# Refining a minibinder against a DUF1320 protein

The starting design is a 93-residue helical minibinder, aimed at a DUF1320 domain-containing protein from the Rhizobium/Agrobacterium group.

Target sequence: MTIYATLSDIIERAGEDEILQVADRDRDGVADPDVIAAAIATAGSEIDGYISVRYRLPLPAVPNLIKTWAVSIARYHLHINGAPDHVVRDWKAAMDGLRDVARSVINLPVDEAGSQPVDGAGRVILVRPTKDFGGFL

Starting design: SMALILETLITLLETTIKRFLKASPEEKKILKPRIIKYAEQIIKVLSDYISKKQEKELKRLTKEFKKAKKNEKKAARRFAKKFFKVVDEILNQ

A model of the two together, with the target as the first chain:
Amino acid sequence: MTIYATLSDIIERAGEDEILQVADRDRDGVADPDVIAAAIATAGSEIDGYISVRYRLPLPAVPNLIKTWAVSIARYHLHINGAPDHVVRDWKAAMDGLRDVARSVINLPVDEAGSQPVDGAGRVILVRPTKDFGGFL
Amino acid sequence: SMALILETLITLLETTIKRFLKASPEEKKILKPRIIKYAEQIIKVLSDYISKKQEKELKRLTKEFKKAKKNEKKAARRFAKKFFKVVDEILNQ
């Protein structure tokens, strides 16, 4: 199972307040990390299911298109009590795109300039081991 | 997985601290407990993989920030710098 997006990616699109609203399942005032992790993992599993029809996994690099779809799908899964229209719309577009990839209607841009080479794929797909925490100074 | 959960918690802590540094007095009251909770969850996730000394230091830093009543933004910057330095050392050991 591949991780195509991080919580940082979802926050960039949706904002921190939405994440708290949908991921505070035990109502203790903080987002539940298990809930968020599960949504991200589910999105990765679904993407793998579609693209593995045509592509050997892991991909040599994660295309921005796949990351965009992963964010849309994870965001959708976080809204268990019903997603707003725009979240549903983005989810449908992602699933349509994945279906088109699986059916050879479109090709993934795995070798575009915006993609990382295979030797860098672990940094995008795996947990990033180091952050620049100096930004708090 | 544990790795994804830890990365998620680190992101939640970092973004909440960044928001706290820009926060009004009313927002600080809401955000400070969240910072403490995320820090405690990170310590819990790490507890099986770190030394007792490392765990004690992370807990000490969290308690120091929790008790700070004056210059809370300065306290948050100090906490973030030291707490994440220890976490970074753990992740690179």

The binder's first helix lays L4, T8 and L12 against a largely nonpolar target surface that includes L7, P33, I36 and I40, while its R19 pairs with target E16 and D17. The second helix meets the target loop from D28 to A31. The fourth joins the first around target F133 and F136.

All structures and binding outcomes here are computed predictions, not laboratory measurements. Each mutant carries changes to the binder and is compared with the baseline, the best design up to that point.

## 1. R19->E and R34->Q

Together, R19->E and R34->Q are predicted to weaken binding severely. The mutant has no reliable pose, so only the old contacts can guide us. R19 forms salt bridges with target E16 and D17, which would probably repel a glutamate. R34 rests on target L20 and V30 and hydrogen-bonds to the G29 backbone. Either loss could matter.

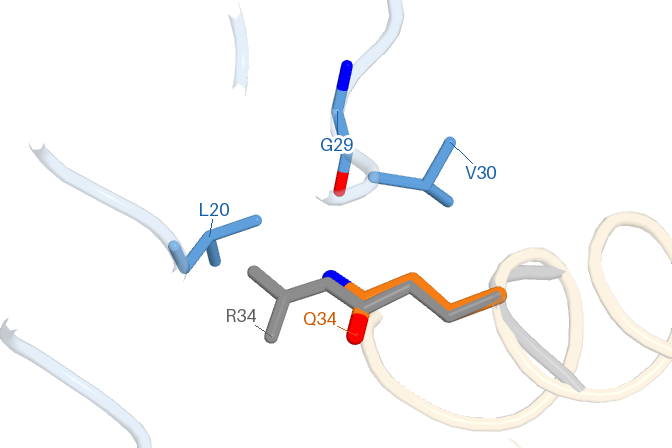
R34->Q near target L20, G29 and V30, with the mutant overlaid on the earlier pose (old side chain gray, new orange, target blue). Throughout, dashed lines are the polar contacts of just the one model drawn; the discussion ignores those that don't recur across predictions.

## 2. I5->L and Y38->A

With I5->L and Y38->A, the modelled interface deteriorates sharply. L5 lies closer against target P33 and D34 than isoleucine does, but A38 gives up tyrosine's packing on target V30 and its hydrogen bond to the A31 backbone. Losing tyrosine is the likelier cause, though neither change is tested alone.

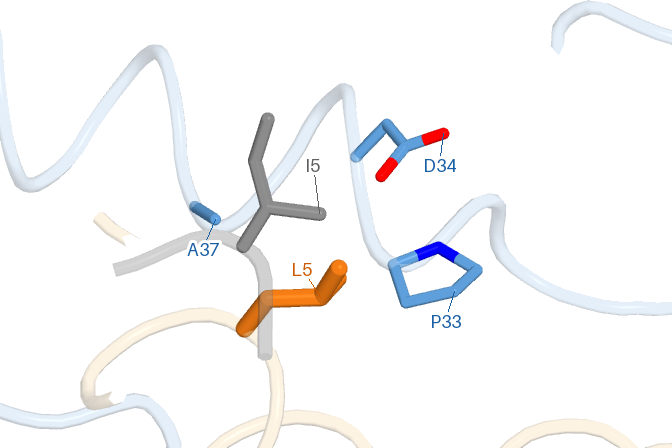
I5->L beside target P33, D34 and A37.

## 3. E7->D

Predicted affinity increases with E7->D. In this first-helix position, glutamate only grazes target K131, whereas aspartate settles against target V127. The charge is the same, so the shorter side chain may simply fit better beside this loop. D7 enters the baseline.

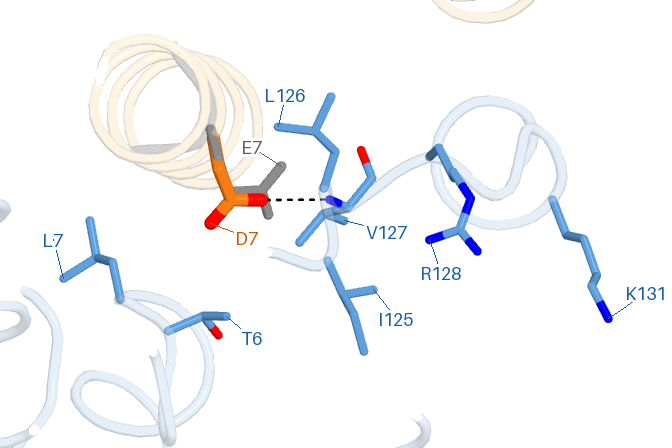
E7->D with nearby target residues, including L126, V127 and K131.

## 4. L12->F

L12->F is strongly disfavored by the calculation. Phenylalanine keeps leucine's contacts with target L7, A31 and I36 and also reaches L20, but binder T11 loses its packing on target S8. The ring may be too bulky, disturbing its neighbors even as it touches more of the target.

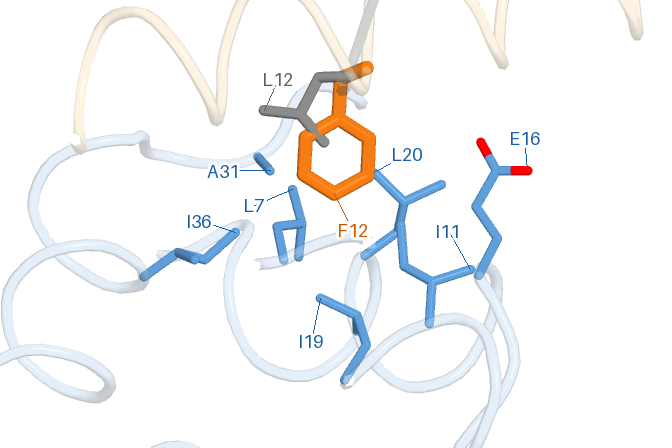
L12->F among target L7, L20, A31 and I36.

## 5. A3->Y and D7->E

Combining A3->Y with D7->E decreases predicted affinity. Alanine brushes target L126, while tyrosine finds no lasting partner. The restored glutamate trades target V127 for P129. This agrees with the earlier preference for aspartate, although Y3 may contribute too.

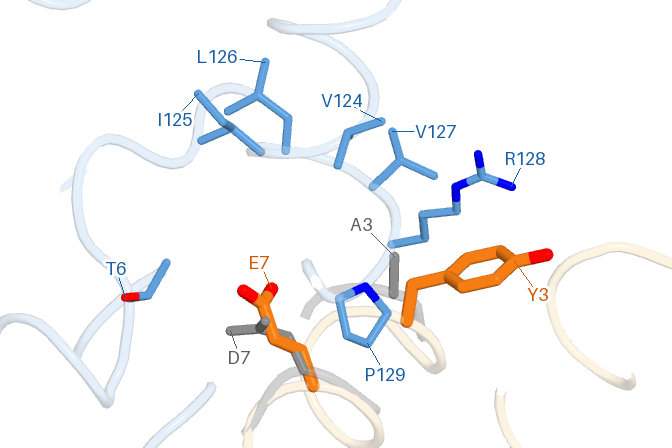
D7->E and A3->Y near target L126, V127 and P129.

## 6. L4->S

L4->S is predicted to weaken binding greatly. Leucine, near the start of the first helix, covers target I3, A37 and I40; serine only skims A37. A hydrogen bond gained between binder T11 and target K131 apparently cannot replace that hydrophobic packing.

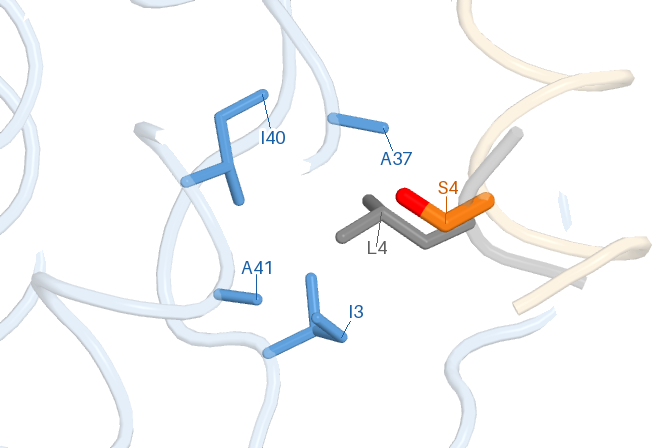
L4->S facing target I3, A37 and I40.

## 7. T8->I and E14->Q

The modelled interface improves with T8->I and E14->Q. Isoleucine retains threonine's contacts with target P33 and I36 and adds L7 and A37, a nonpolar setting that suits a methyl-rich side chain. E14 begins paired with target K131, but in the current baseline it lies near the like-charged target D132. Neutral glutamine may relieve that repulsion, though it only brushes target F133 and F136.

Nearby, binder I5 gains packing on target P33 and D34, and binder D7 on target L126. The credit cannot be divided between the changes, and both join the baseline.

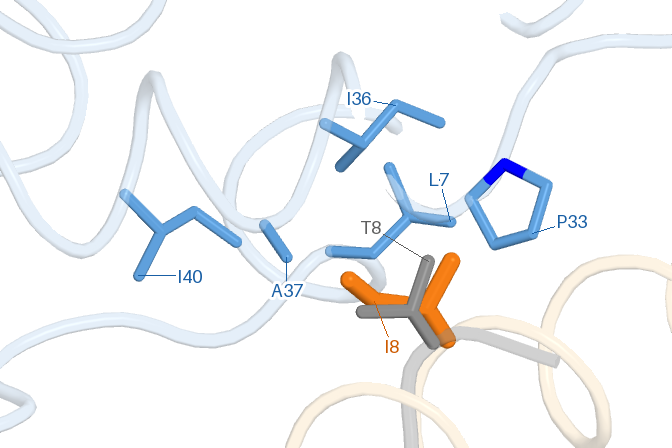
T8->I amid target L7, P33, I36, A37 and I40.

## 8. D48->G

D48->G leaves predicted affinity essentially unchanged. Neither residue in this binder loop makes steady contact with the target, and the baseline keeps aspartate.

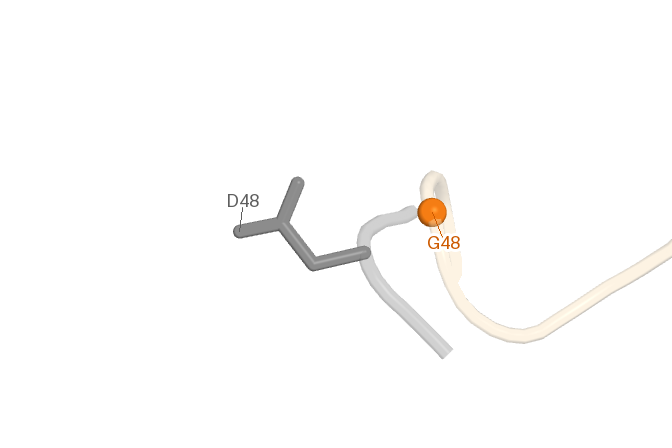
D48->G, with no target residue close enough to draw.

## 9. L4->N

Predicted affinity decreases with L4->N. In this baseline, leucine touches target A37, I40 and L126. Asparagine exchanges these for target I3, and binder D7 loses target L126. Like serine, a polar amide seems poorly matched to this greasy patch.

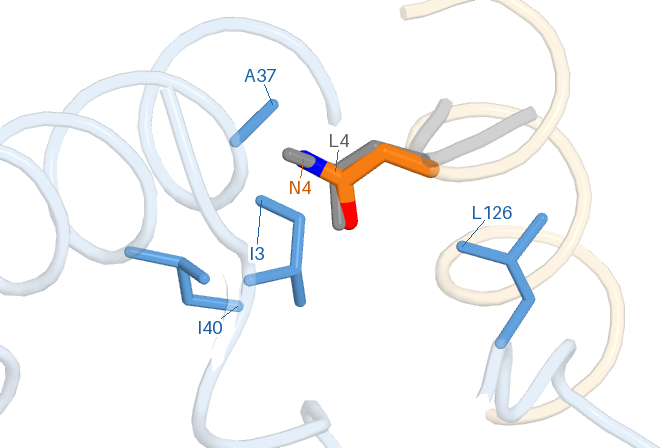
L4->N near target I3, A37, I40 and L126.

## 10. L91->F

The calculation is indifferent to L91->F. Contact from this fourth-helix position moves from target V127 to P129, plausibly an even exchange of nonpolar packing. Leucine stays.

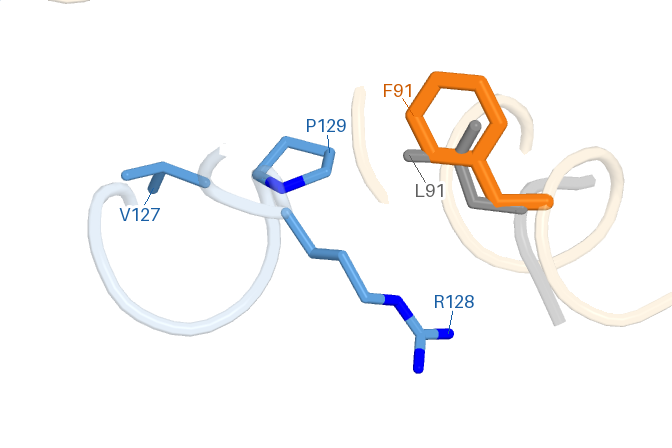
L91->F alongside target V127, R128 and P129.

## 11. I8->F

I8->F makes the modelled interface deteriorate markedly. The ring keeps target L7, I36 and A37 but swaps P33 for I40. Binder L4 loses I40 in turn, and binder D7 loses target L126. Despite new contacts around target F133, phenylalanine appears to crowd a space that accommodates threonine or isoleucine.

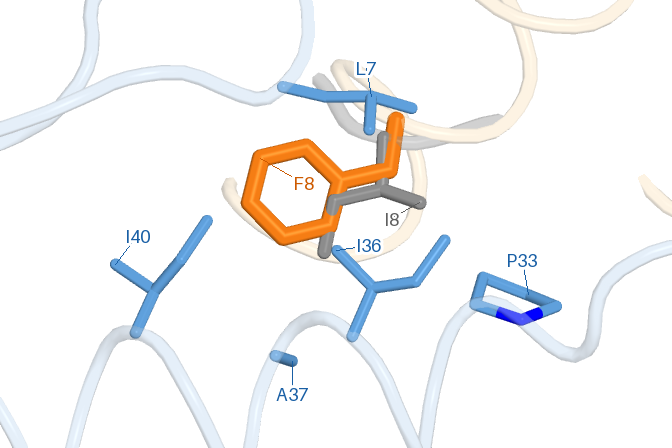
I8->F against target L7, P33, I36, A37 and I40.

## 12. Y49->F and D88->L

Y49->F with D88->L has little effect on predicted binding. Loop position 49 has no steady target partner either way. On the fourth helix, D88 packs against target P129 and T130 and hydrogen-bonds to the T130 backbone; leucine instead meets target F133 and L137. Binder Q14 and K18 also gain hydrogen bonds to the target backbone. Gains and losses seem to cancel, and neither change is kept.

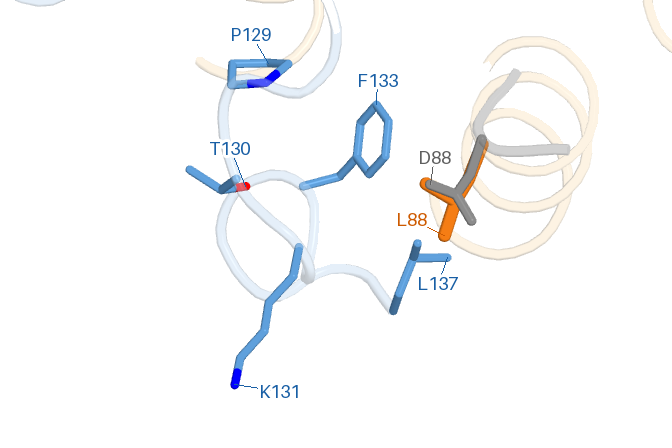
D88->L near target P129, T130, F133 and L137.

## 13. R34->Y

R34->Y lowers predicted affinity steeply. Tyrosine still touches target V30, but hydrogen-bonds to the backbone of target D28 instead of G29. The pose shifts, and binder R19 loses its salt bridge with target E16. Arginine's flexible reach to G29 may help hold the binder in register.

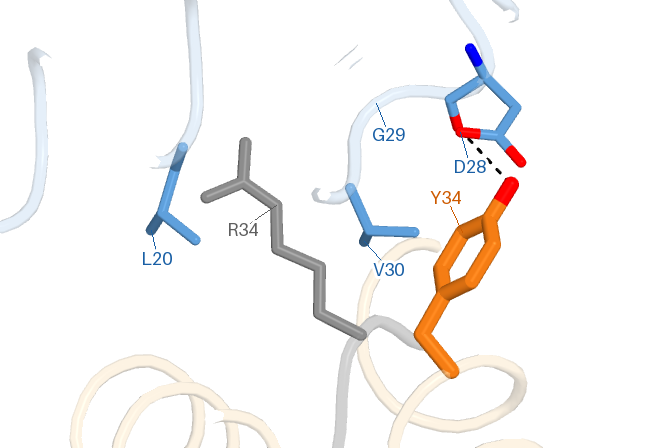
R34->Y beside target L20, D28, G29 and V30.

## 14. P25->K and K67->N

The modelled interface is about as good after P25->K and K67->N. These positions, on the second and third helices, have no persistent target contact before or after. Binder K37 gains a hydrogen bond to the target D28 backbone without evident benefit, and the baseline stands.

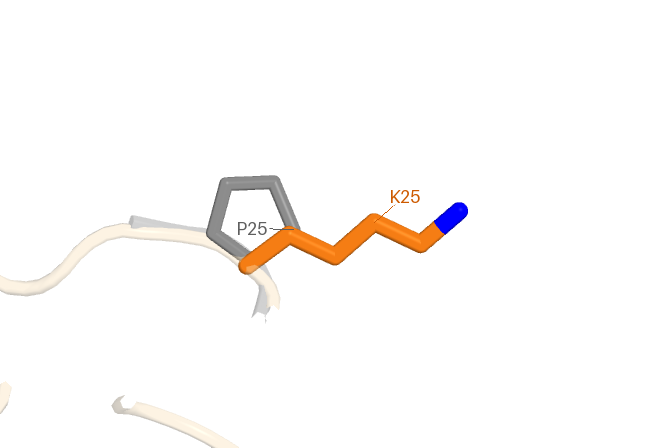
P25->K, with no target residue within drawing range.

## 15. L4->Y and Q41->L

The calculation heavily disfavors L4->Y with Q41->L. Tyrosine keeps target A37 but exchanges I40 and L126 for M1 and I3. On the second helix, L41 loses glutamine's faint contact with target V30 and P33. A poor fit at position 4 would agree with that site's earlier sensitivity, but these effects are not separated.

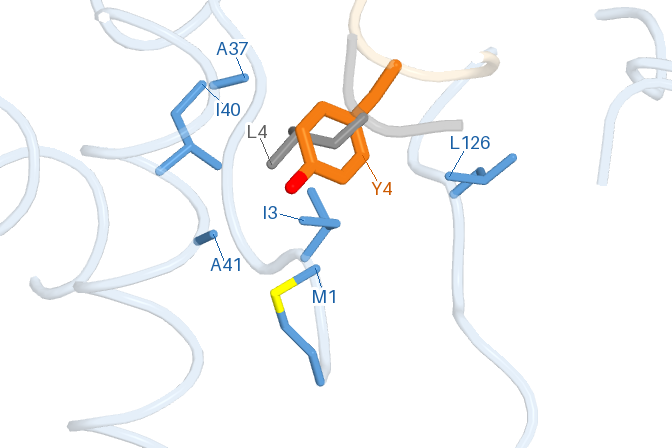
L4->Y with target M1, I3, A37, I40 and L126.

## 16. T15->Y and K81->Q

Predicted affinity holds roughly level with T15->Y and K81->Q. Tyrosine keeps threonine's contact with target E16 and adds I11. Q81 lets go of target L137, which binder R77 picks up, perhaps compensating. Neither change carries forward.

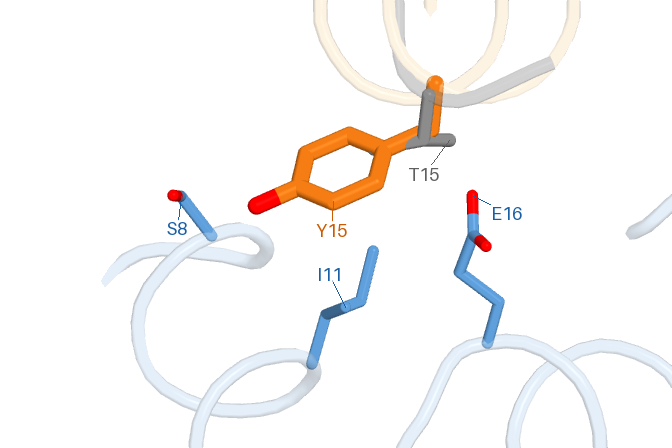
T15->Y next to target S8, I11 and E16.

## 17. Q54->E

Q54->E is neither favored nor disfavored by the calculation. This third-helix position makes no steady target contact with or without a charge, and glutamine remains.

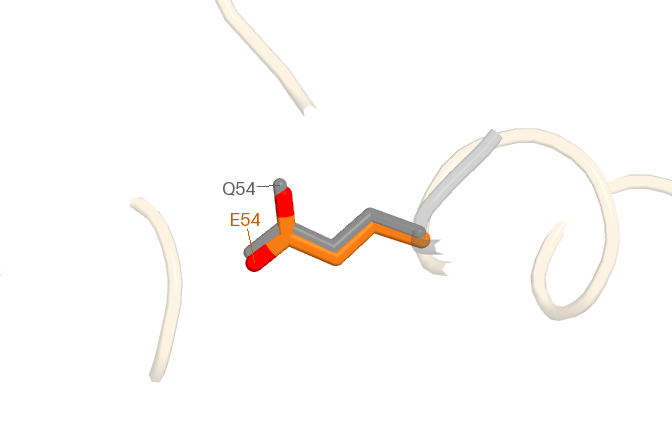
Q54->E, too far from the target for any of its residues to appear.

## 18. K18->R

K18->R makes no appreciable difference to predicted binding. Both long, positively charged side chains lie against target F136 and seem interchangeable there. The baseline retains lysine.

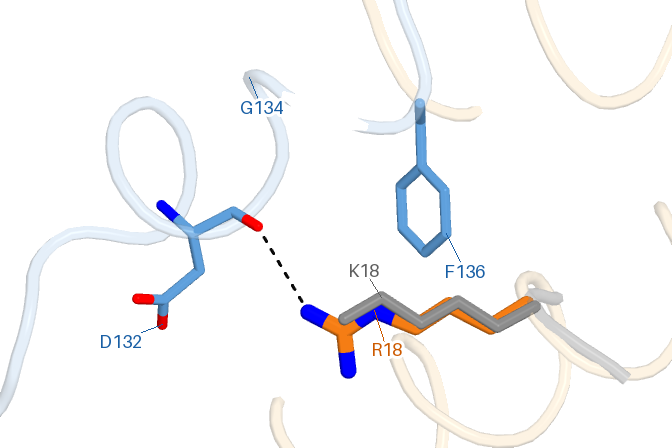
K18->R near target D132, G134 and F136.

## The resulting design

The best design overall comes from mutant 7 and carries E7->D, T8->I and E14->Q. The calculation favors it by a wide margin over the start and models its interface confidently.

Final design: SMALILDILITLLQTTIKRFLKASPEEKKILKPRIIKYAEQIIKVLSDYISKKQEKELKRLTKEFKKAKKNEKKAARRFAKKFFKVVDEILNQ

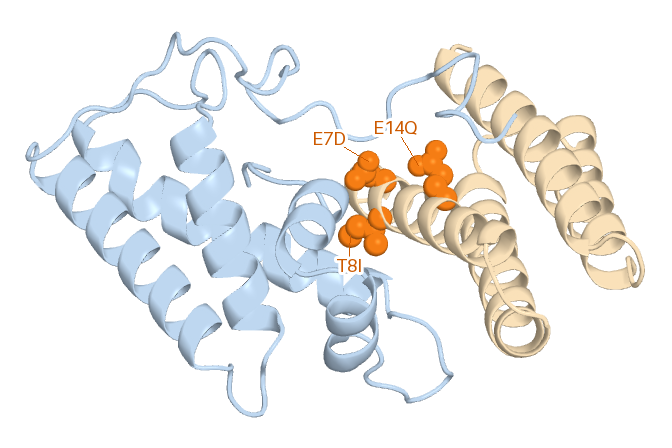
The final complex, with the target pale blue, the binder pale orange and side chains that differ from the start as orange spheres.

## What this target wants

The predictions favor medium-sized aliphatic side chains at binder positions 4, 8 and 12, here leucine, isoleucine and leucine, over the surface around target L7, I36, A37 and I40. They disfavor serine or asparagine at 4, and every mutant placing an aromatic ring at one of these positions is predicted to bind much more weakly.

Beside this core, the calculation prefers aspartate to glutamate at binder position 7. Neutral glutamine at 14 is favored in combination with I8.

The predictions also support keeping binder R34, which holds the target G29 backbone. Binder R19, facing acidic target E16 and D17, and binder Y38, on target V30 and A31, look worth preserving, although each is only replaced as part of a pair.

Binder positions 15, 18, 81, 88 and 91 tolerate the substitutions tried, and changes away from the interface bring no predicted gain. Overall, the calculation favors a snug nonpolar core with its surrounding salt bridges and backbone hydrogen bonds intact.